# Variants of an antibody Fv against ribonuclease VapC

The starting design was an antibody Fv modelled against the ribonuclease VapC from Actinomycetes, where it lay across several helices and their adjoining loops. Every structure and every effect on binding described here was computed rather than measured.

Target sequence: MIVVDASVFVHALLDEAVTGQQCRKALESDDRWIAPQHWTVEVLSVVRRLLRAGKIADGRAADAVAALEKLDPEVPLTRVLVPRIWELRGNLTAYNAAYVAAAEAYDCELLTTDVRLSRAPGVRCAVRLLTPL

Starting design: VH: EVQLVESGGGLVQPGRSLRLSCTASGFTITYAFLSWVRQAPGKGLEWVAEIKRILTTIHTEYAESVKGRFTISRDDSKSIVYLQMNSLRTEDTALYYCTRTVALYDSETDSFDDRMVVWGKGTTVTVSS VL: DIQMTQSPSSVSASVGDRVTITCRASQSIGSFVNWYQQKPGKAPKLLIYAASILQSGVPSRFSGSGSGTDFTLTISSLQPEDFASYFCQQYYSWPWTFGGGTKVEME

Predicted structure:
């Protein structure tokens, strides 16, 4: 089982290139995905921003949103994660800390494409950074 | 070398069915976006259908002119994309190309841009009485 | 569906001429336009994507411009190998659609 950062879902949905291929491969190699409650809205927000900036075609954004609708990761209650999210407040946003707290609670890897999240101090889970080779 | 080879074209009567095949080599089709594009004799290009895997979902799109009659599908283990053409009409007479769409982040545009970069030679379908 | 109205349908030109081909979309589509070249008996070849970006390996005499609804392909100095048909294609929304084509012929 793995905790999946929103950045990994975004690349897996939109990016045919190396980072997207790595994200899809990582997701397909594990049948139990975990993400915090806000993960869906976070992905939608990224797709919307790309569309508004003219960085993605409307049809491609619609495809990504339709595929996102079918994803069903396991979603822990945020309430259970609150104490650990708060402990991490000095170095991480609450949004990012929720991914870390989930990975620690499930005792599994956190998958991300975000270098800053991979370098965050005080993290007690393994962080797997997916970047271009 | 990346290649697409179409087959299965032929002469058929209106109302009949035909299945086209597109065999891919030199790349893995699992996450590739693949389309059919047709060209009637002496006419322009018409996009027909696309199939792609987006994570857990097989996604398909169809031109309005073929929706409900044509079905695009794939067999990843054989690296083949199919176009099942039912209820054929004379206006379906065309050379049918298989093509790979690249949907990549492009540093020149700082965007994701779709473009059809690999084309087969096509297979001819003639629908005639 | 988004219609792509391409003009002219044909042009007679000589080697060295400047050739301009236009495409008009039935709605605003940003810069999500490709241009293809097709020689007789051959598959189409991508020239331009994102309205103005030259595909790798395409000669610099080809250029594209436009955004919104009006798009232009220009060949600055026609070469013998440029006698072909040219198609615009929108990829803004499904279904993707092509222009009707422009045949560039030797005068």
């Amino acid at each position: 089982m793995i905790v999946v950062d929103a950045s990994v879902f975004v690349h897996a949905l939109l990016d045919e290139a190396v980072t997207g291929q790595q994200c899809r491969k990582a997701l397909e190699s594990d049948d139990r995905w975990i993400a915090p409650q806000h993960w869906t809205v976070e992905v939608l927000s990224v797709v919307r921003r790309l569309l508004r900036a003219g960085k993605i075609a409307d049809g491609r954004a619609a495809d990504a949103v339709a595929a996102l609708e079918k994803l069903d990761p396991e979603v822990p209650l945020t309430r259970v994660l609150v104490p650990r999210i708060w402990e991490l407040r000095g170095n991480l946003t609450a949004y990012n800390a929720a991914y870390v707290a989930a990975a620690e609670a499930y005792d599994c890897e956190l998958l991300t494409t975000d270098v800053r999240l991979s370098r965050a101090p005080g993290v007690r889970c393994a962080v797997r950074l997916l970047t271009p080779l | 070398e990346v290649q697409l080879v179409e087959s299965g074209g032929g002469l058929v009567q209106p109302g009949r069915s035909l299945r086209l095949s597109c065999t891919a080599s030199g790349f893995t089709i699992t996450y590739a976006f693949l389309s059919w594009v047709r060209q009637a004799p002496g006419k322009g290009l018409e996009w027909v259908a696309e199939i792609k895997r987006i994570l857990t979902t097989i996604h398909t799109e169809y031109a309005e002119s073929v929706k409900g009659r044509f079905t695009i599908s794939r067999d990843d283990s054989k690296s083949i994309v199919y176009l099942q053409m039912n209820s054929l009409r004379t206006e379906d007479t065309a050379l049918y190309y298989c093509t790979r769409t690249v949907a990549l982040y492009d540093s020149e545009t700082d965007s994701f841009d779709d473009r059809m970069v690999v084309w087969g030679k096509g297979t001819t379908v003639t629908v005639s009485s | 569906d988004i219609q792509m109205t391409q003009s002219p349908s044909s042009v007679s030109a000589s080697v060295g001429d400047r050739v301009t081909i236009t495409c008009r979309a039935s709605q605003s589509i940003g810069s999500f336009v490709n241009w293809y070249q097709q020689k007789p008996g051959k598959a189409p070849k991508l020239l331009i994507y994102a309205a103005s970006i030259l595909q790798s390996g395409v000669p610099s005499r080809f250029s594209g411009s436009g955004s919104g609804t009006d798009f232009t392909l220009t060949i600055s100095s026609l070469q013998p190998e440029d006698f072909a048909s040219y198609f615009c294609q929108q990829y803004y929304s499904w279904p993707w659609t092509f222009g009707g084509g422009t045949k560039v012929e030797m005068e």

The prefixes H: and L: mark the heavy and light chains, and target residues carry no prefix. Numbering runs sequentially along each chain.

In CDR-H2, H:I54 and H:L55 occupied a largely hydrophobic patch formed by A12, L13, L27, A67 and L71, while H:Y31 of CDR-H1 lay against R24 and E28. CDR-H3 placed H:F112 beside L14 and D15, and the light chain followed the stretch from G54 to D63 with L:F32, L:Y92 and L:W94. Salt bridges linked H:E50 and H:D114 to R60, H:K52 to D63, and H:R100 to E16. Each mutant was built on and compared with the best design so far, called the template.

## 1. H:F33V

The H:F33V mutant ranked about level with the starting design, which remained the template. The phenylalanine had rested against R60, whereas the shorter valine only grazed E16. Elsewhere, H:H59 gained contact with A66. An aromatic ring beside R60 therefore appeared dispensable.

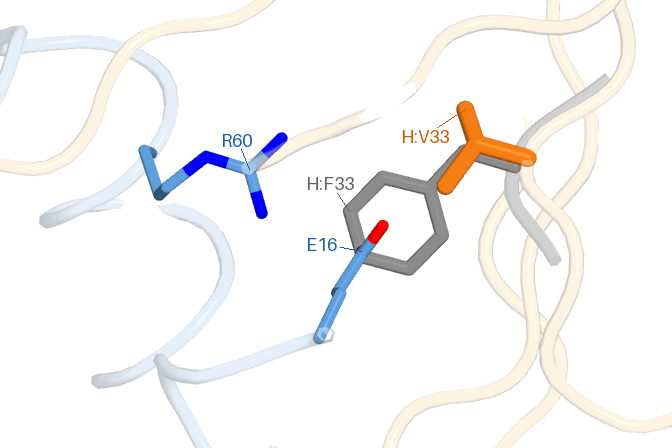
H:F33V with E16 and R60, showing the old side chain in gray, the new one in orange and target residues in blue. Each close-up shows one of several predicted models, with close polar atoms joined by dashes; the discussion ignores those that don't recur across predictions.

## 2. H:L55D + L:F32L

With H:L55D + L:F32L, the design was predicted to bind far more weakly, and the pair was dropped. H:L55 had nestled among A12, L13, R24, L27 and L71, and L:F32 had covered G54, I56 and A57. The mutant could not be placed reliably, so its contacts were unknown. Burying a carboxylate among leucines is costly and offered a plausible explanation, although losing the light-chain ring may also have mattered.

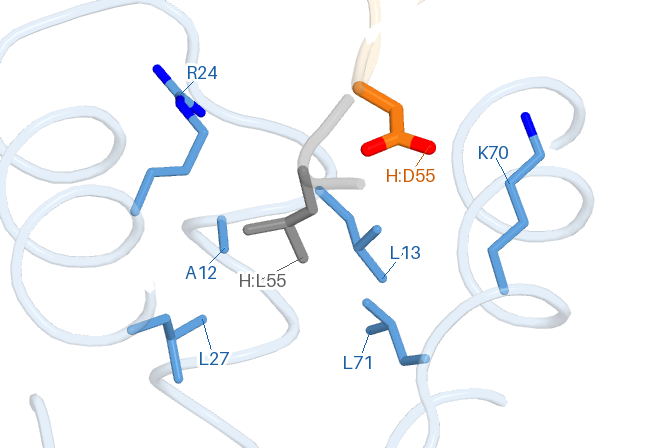
H:L55D with target residues A12, L13, R24, L27, K70 and L71.

## 3. H:Y31R + H:A32R

The CDR-H1 changes H:Y31R + H:A32R left predicted binding much as it was and were not kept. H:R31 formed a salt bridge with E28 in place of the tyrosine's hydrogen bond and packing, while H:R32 merely brushed E16 and Q21. Among other shifts, the bridge between H:R100 and E16 disappeared, so the gains and losses may have cancelled.

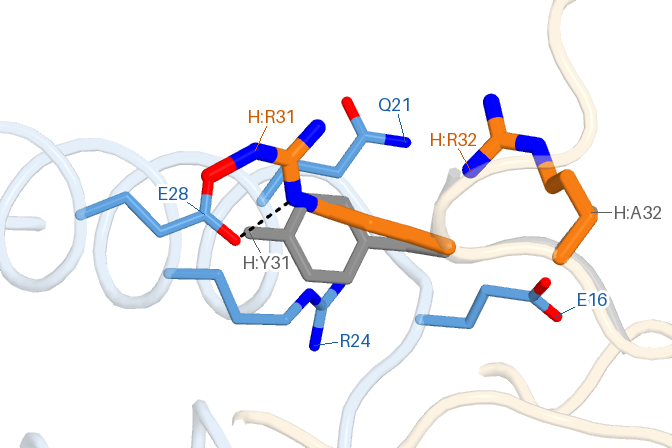
H:Y31R + H:A32R with target residues E16, Q21, R24 and E28.

## 4. H:D113H + L:G30Y

With H:D113H + L:G30Y, the modelled interaction got stronger, and this mutant became the template. The CDR-L1 glycine had made no lasting contact, but the tyrosine reached G54, whose lack of a side chain lets a ring approach the backbone. Contacts also appeared between L:Y92 and A57, H:T57 and K70, and H:H59 and A66. Neither residue at H:113 engaged the target steadily. The added packing was the more visible explanation, but an effect of removing the negative charge could not be excluded.

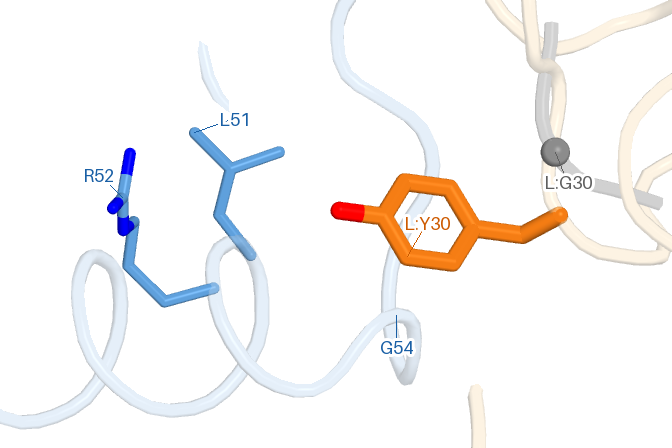
L:G30Y with target residues L51, R52 and G54.

## 5. H:F112L

H:F112L was computed to be roughly neutral, and the template stood. The phenylalanine had contacted L14, D15 and L50; leucine contacted L14 and I56 and preserved the main-chain hydrogen bond with K55. An aliphatic side chain apparently served this hydrophobic spot about as well as an aromatic one.

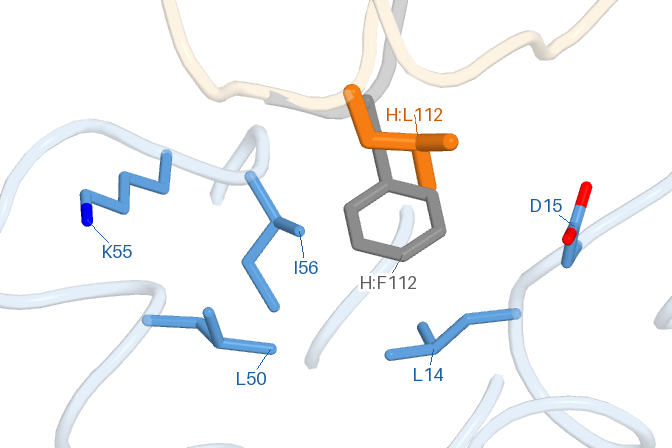
H:F112L with target residues L14, D15, L50, K55 and I56.

## 6. H:Y31N + H:K52R

Combining H:Y31N + H:K52R made no clear difference to the ranking, so neither was carried forward. Asparagine lost the hydrogen bond to E28 and only skimmed E16 and R24. Arginine, like the lysine before it, paired with D63 while lying near the similarly charged R60. The result suggested that either cation suited H:52 and that the tyrosine's contacts could be spared here.

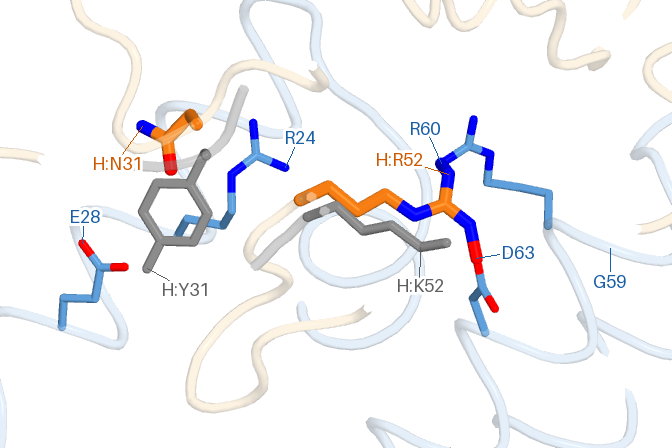
H:Y31N + H:K52R with target residues R24, E28, G59, R60 and D63.

## 7. H:R53Q + L:W94Y

The H:R53Q + L:W94Y mutant was predicted to bind about as well as the template and did not replace it. Glutamine gave up the salt bridge that H:R53 had made with E28. In CDR-L3, tyrosine stayed against G59 but traded the tryptophan's hydrogen bond to that backbone for one to D63. Exposed salt bridges often contribute little, which may explain why the loss was tolerated.

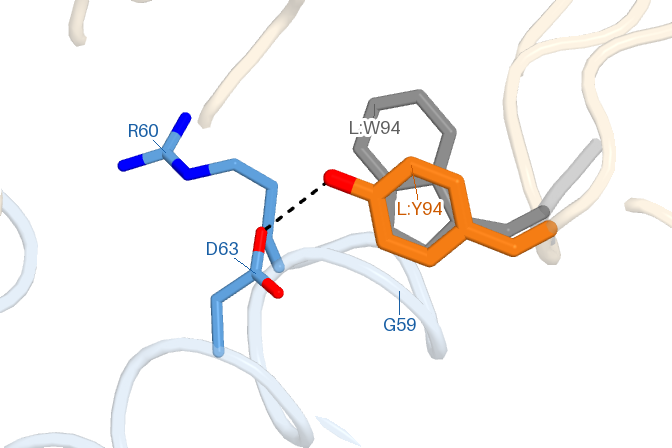
L:W94Y with target residues G59, R60 and D63.

## 8. H:I54L

The single change H:I54L was computed to be favorable and entered the template. Leucine touched L13, D63 and A67, just as isoleucine had, while H:R53 lost its bridge to E28 and H:L104 its contact with E16. The contacts alone therefore did not explain the gain. Moving the branch point away from the backbone may have let the side chain fit more comfortably between the helices.

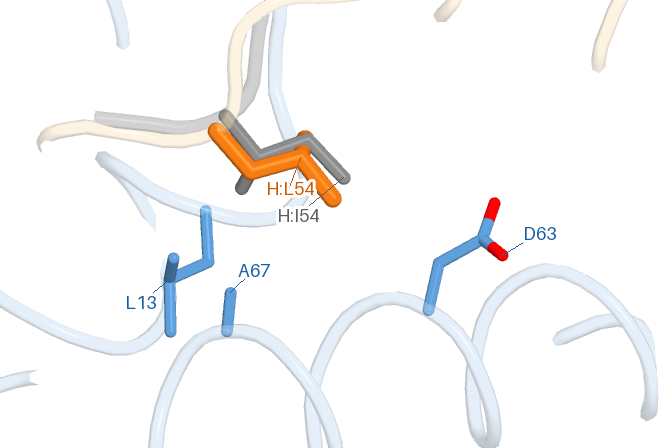
H:I54L with target residues L13, D63 and A67.

## 9. H:V102F + H:Y105L

After H:V102F + H:Y105L in CDR-H3, the modelled interaction was essentially unchanged, and the template was retained. Phenylalanine at H:102 made only glancing contact with E16, as valine had. H:Y105 had lain against target residues H11 and D15, with a backbone hydrogen bond to the latter, whereas leucine scarcely reached D15. Both positions seemed peripheral.

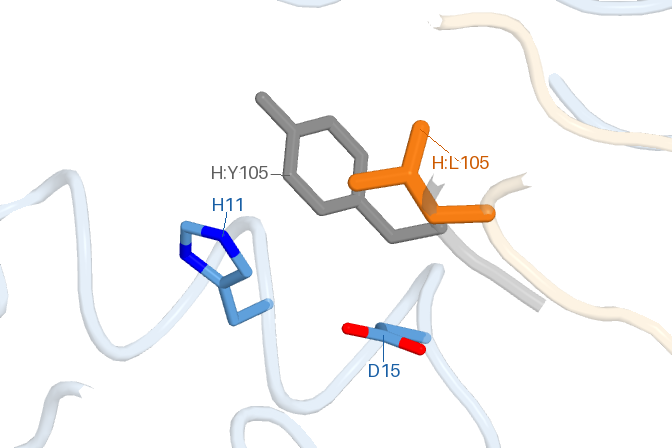
H:Y105L with target residues H11 and D15.

## 10. H:F112Q + L:W94N

The H:F112Q + L:W94N mutant ranked worse and was set aside. Glutamine kept the main-chain bond to K55 and lay against I56 and R60, but lost the ring's contacts with L14, D15 and L50. Asparagine at L:94 retained only a hydrogen bond to D63, and the main-chain bond between H:A103 and E16 also vanished. Since leucine had been tolerated at H:112, poorer hydrophobic cover of L14 was a plausible cause, though the changes were not tested separately.

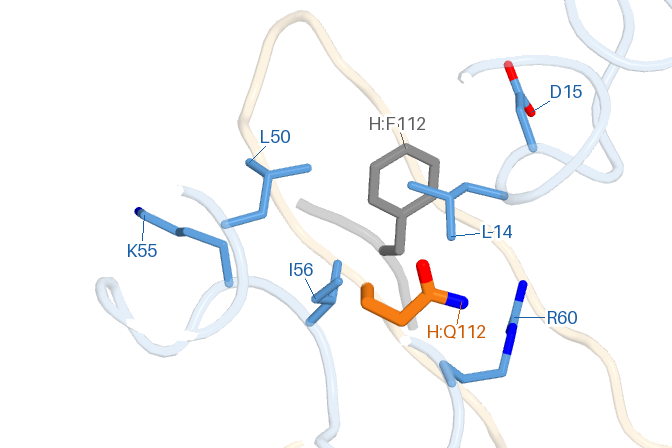
H:F112Q with target residues L14, D15, L50, K55, I56 and R60.

## 11. H:Y31I + L:Y92F

Together, H:Y31I + L:Y92F were computed to be unfavorable and were not adopted. Isoleucine lost the hydrogen bond to E28 and hardly met R24. L:F92 reproduced the tyrosine's packing against A57 and D58 and its backbone bonds to D58 and G59, while elsewhere H:E50 lost its bridge to R60. The cause remained uncertain: asparagine at H:31 had shed similar contacts without an evident penalty, so isoleucine's branched shape or the missing hydroxyl at L:92 might have contributed.

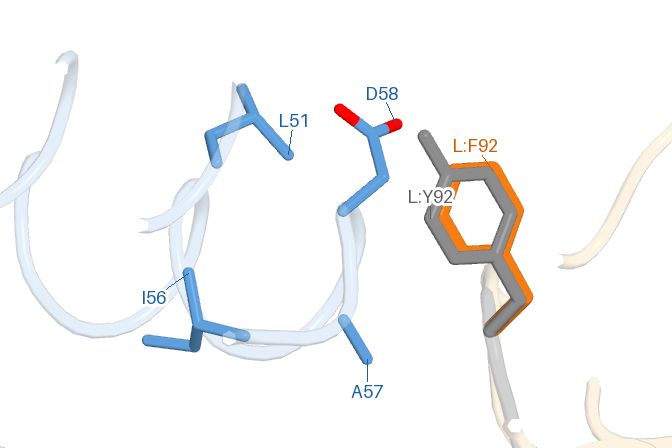
L:Y92F with target residues L51, I56, A57 and D58.

## 12. H:A103S + L:W94G

Predicted binding held roughly steady with H:A103S + L:W94G, leaving the template in place. Serine preserved the alanine's backbone hydrogen bonds with E16. Glycine abandoned the tryptophan's contacts with G59, R60 and D63, although new CDR-H2 contacts with D63, A67 and L71 may have compensated. This tolerance at L:94 pointed indirectly to H:F112Q as the likelier liability in mutant 10.

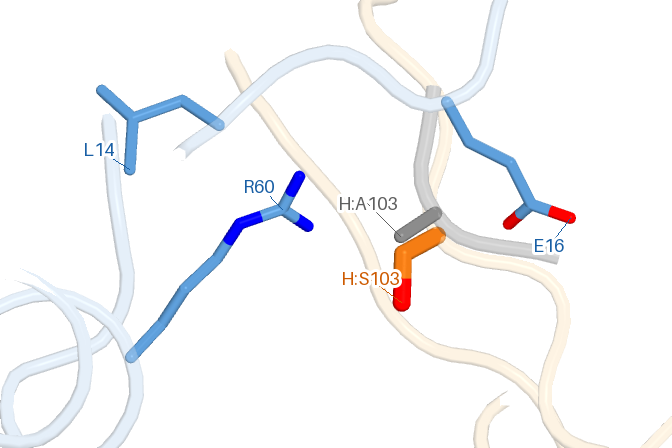
H:A103S with target residues L14, E16 and R60.

## 13. H:A103S + L:W94K

The pairing H:A103S + L:W94K also ranked alongside the template and was not retained. H:S103 again bonded to E16 and added a backbone hydrogen bond with R60. Lysine replaced the tryptophan's contacts with a salt bridge to D63, while the bridge between H:E50 and R60 was lost. A complementary charge at L:94 thus brought no apparent net benefit in this combination.

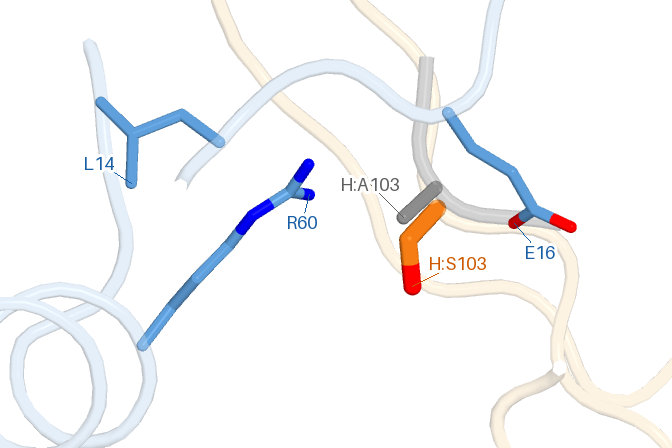
H:A103S shown beside L14, E16 and R60 of the target.

## 14. H:H59L + H:L104G

The H:H59L + H:L104G mutant was predicted to bind more tightly and became the template. The histidine had touched A66 and A67, whereas leucine settled against D63. Glycine at H:104 gave up contact with A17 and lay only lightly against L14, D15 and E16. Meanwhile H:L55 gained contact with R24, and H:T57 with A67. Leucine may have seated CDR-H2 better along the helix, or glycine may have relaxed CDR-H3; their contributions could not be separated.

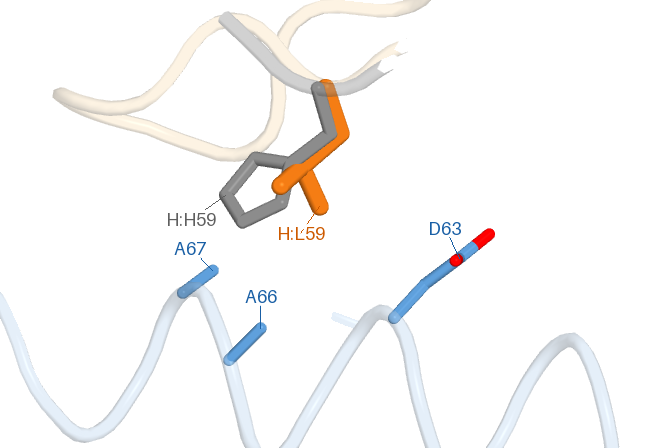
H:H59L with target residues D63, A66 and A67.

## The final design and the target's preferences

Mutant 14 was the best overall and ranked far better than the start. It carried H:I54L + H:H59L + H:L104G + H:D113H + L:G30Y.

Final design: VH: EVQLVESGGGLVQPGRSLRLSCTASGFTITYAFLSWVRQAPGKGLEWVAEIKRLLTTILTEYAESVKGRFTISRDDSKSIVYLQMNSLRTEDTALYYCTRTVAGYDSETDSFHDRMVVWGKGTTVTVSS VL: DIQMTQSPSSVSASVGDRVTITCRASQSIYSFVNWYQQKPGKAPKLLIYAASILQSGVPSRFSGSGSGTDFTLTISSLQPEDFASYFCQQYYSWPWTFGGGTKVEME

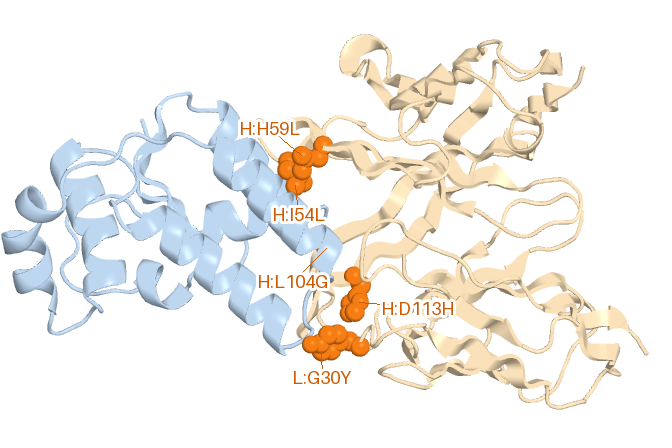
The whole final complex, with the target in pale blue, the binder in pale orange and side chains that differ from the start as orange spheres.

The predictions favored hydrophobic side chains at the core of the interface: leucines at H:54 and H:55 against the patch around L13, and phenylalanine or leucine at H:112 beside L14. Along G54 to G59, the best designs presented aromatic residues at L:30, L:32 and L:92. Leucine at H:59 and glycine at H:104 were favored as a pair, as were L:Y30 and H:H113; only H:I54L was shown to improve the ranking on its own.

Backbone hydrogen bonds to E16, K55, D58 and G59 surrounded this core, along with acidic partners for R60 and basic partners for E16 and D63, although their individual worth was not isolated. Positions H:33, H:53, H:102, H:105 and L:94 tolerated substitution without gain. The predictions argued against H:Y31I combined with L:Y92F and, with the caution that the evidence came from paired changes, against a polar side chain at H:112 and above all a negative charge at H:55.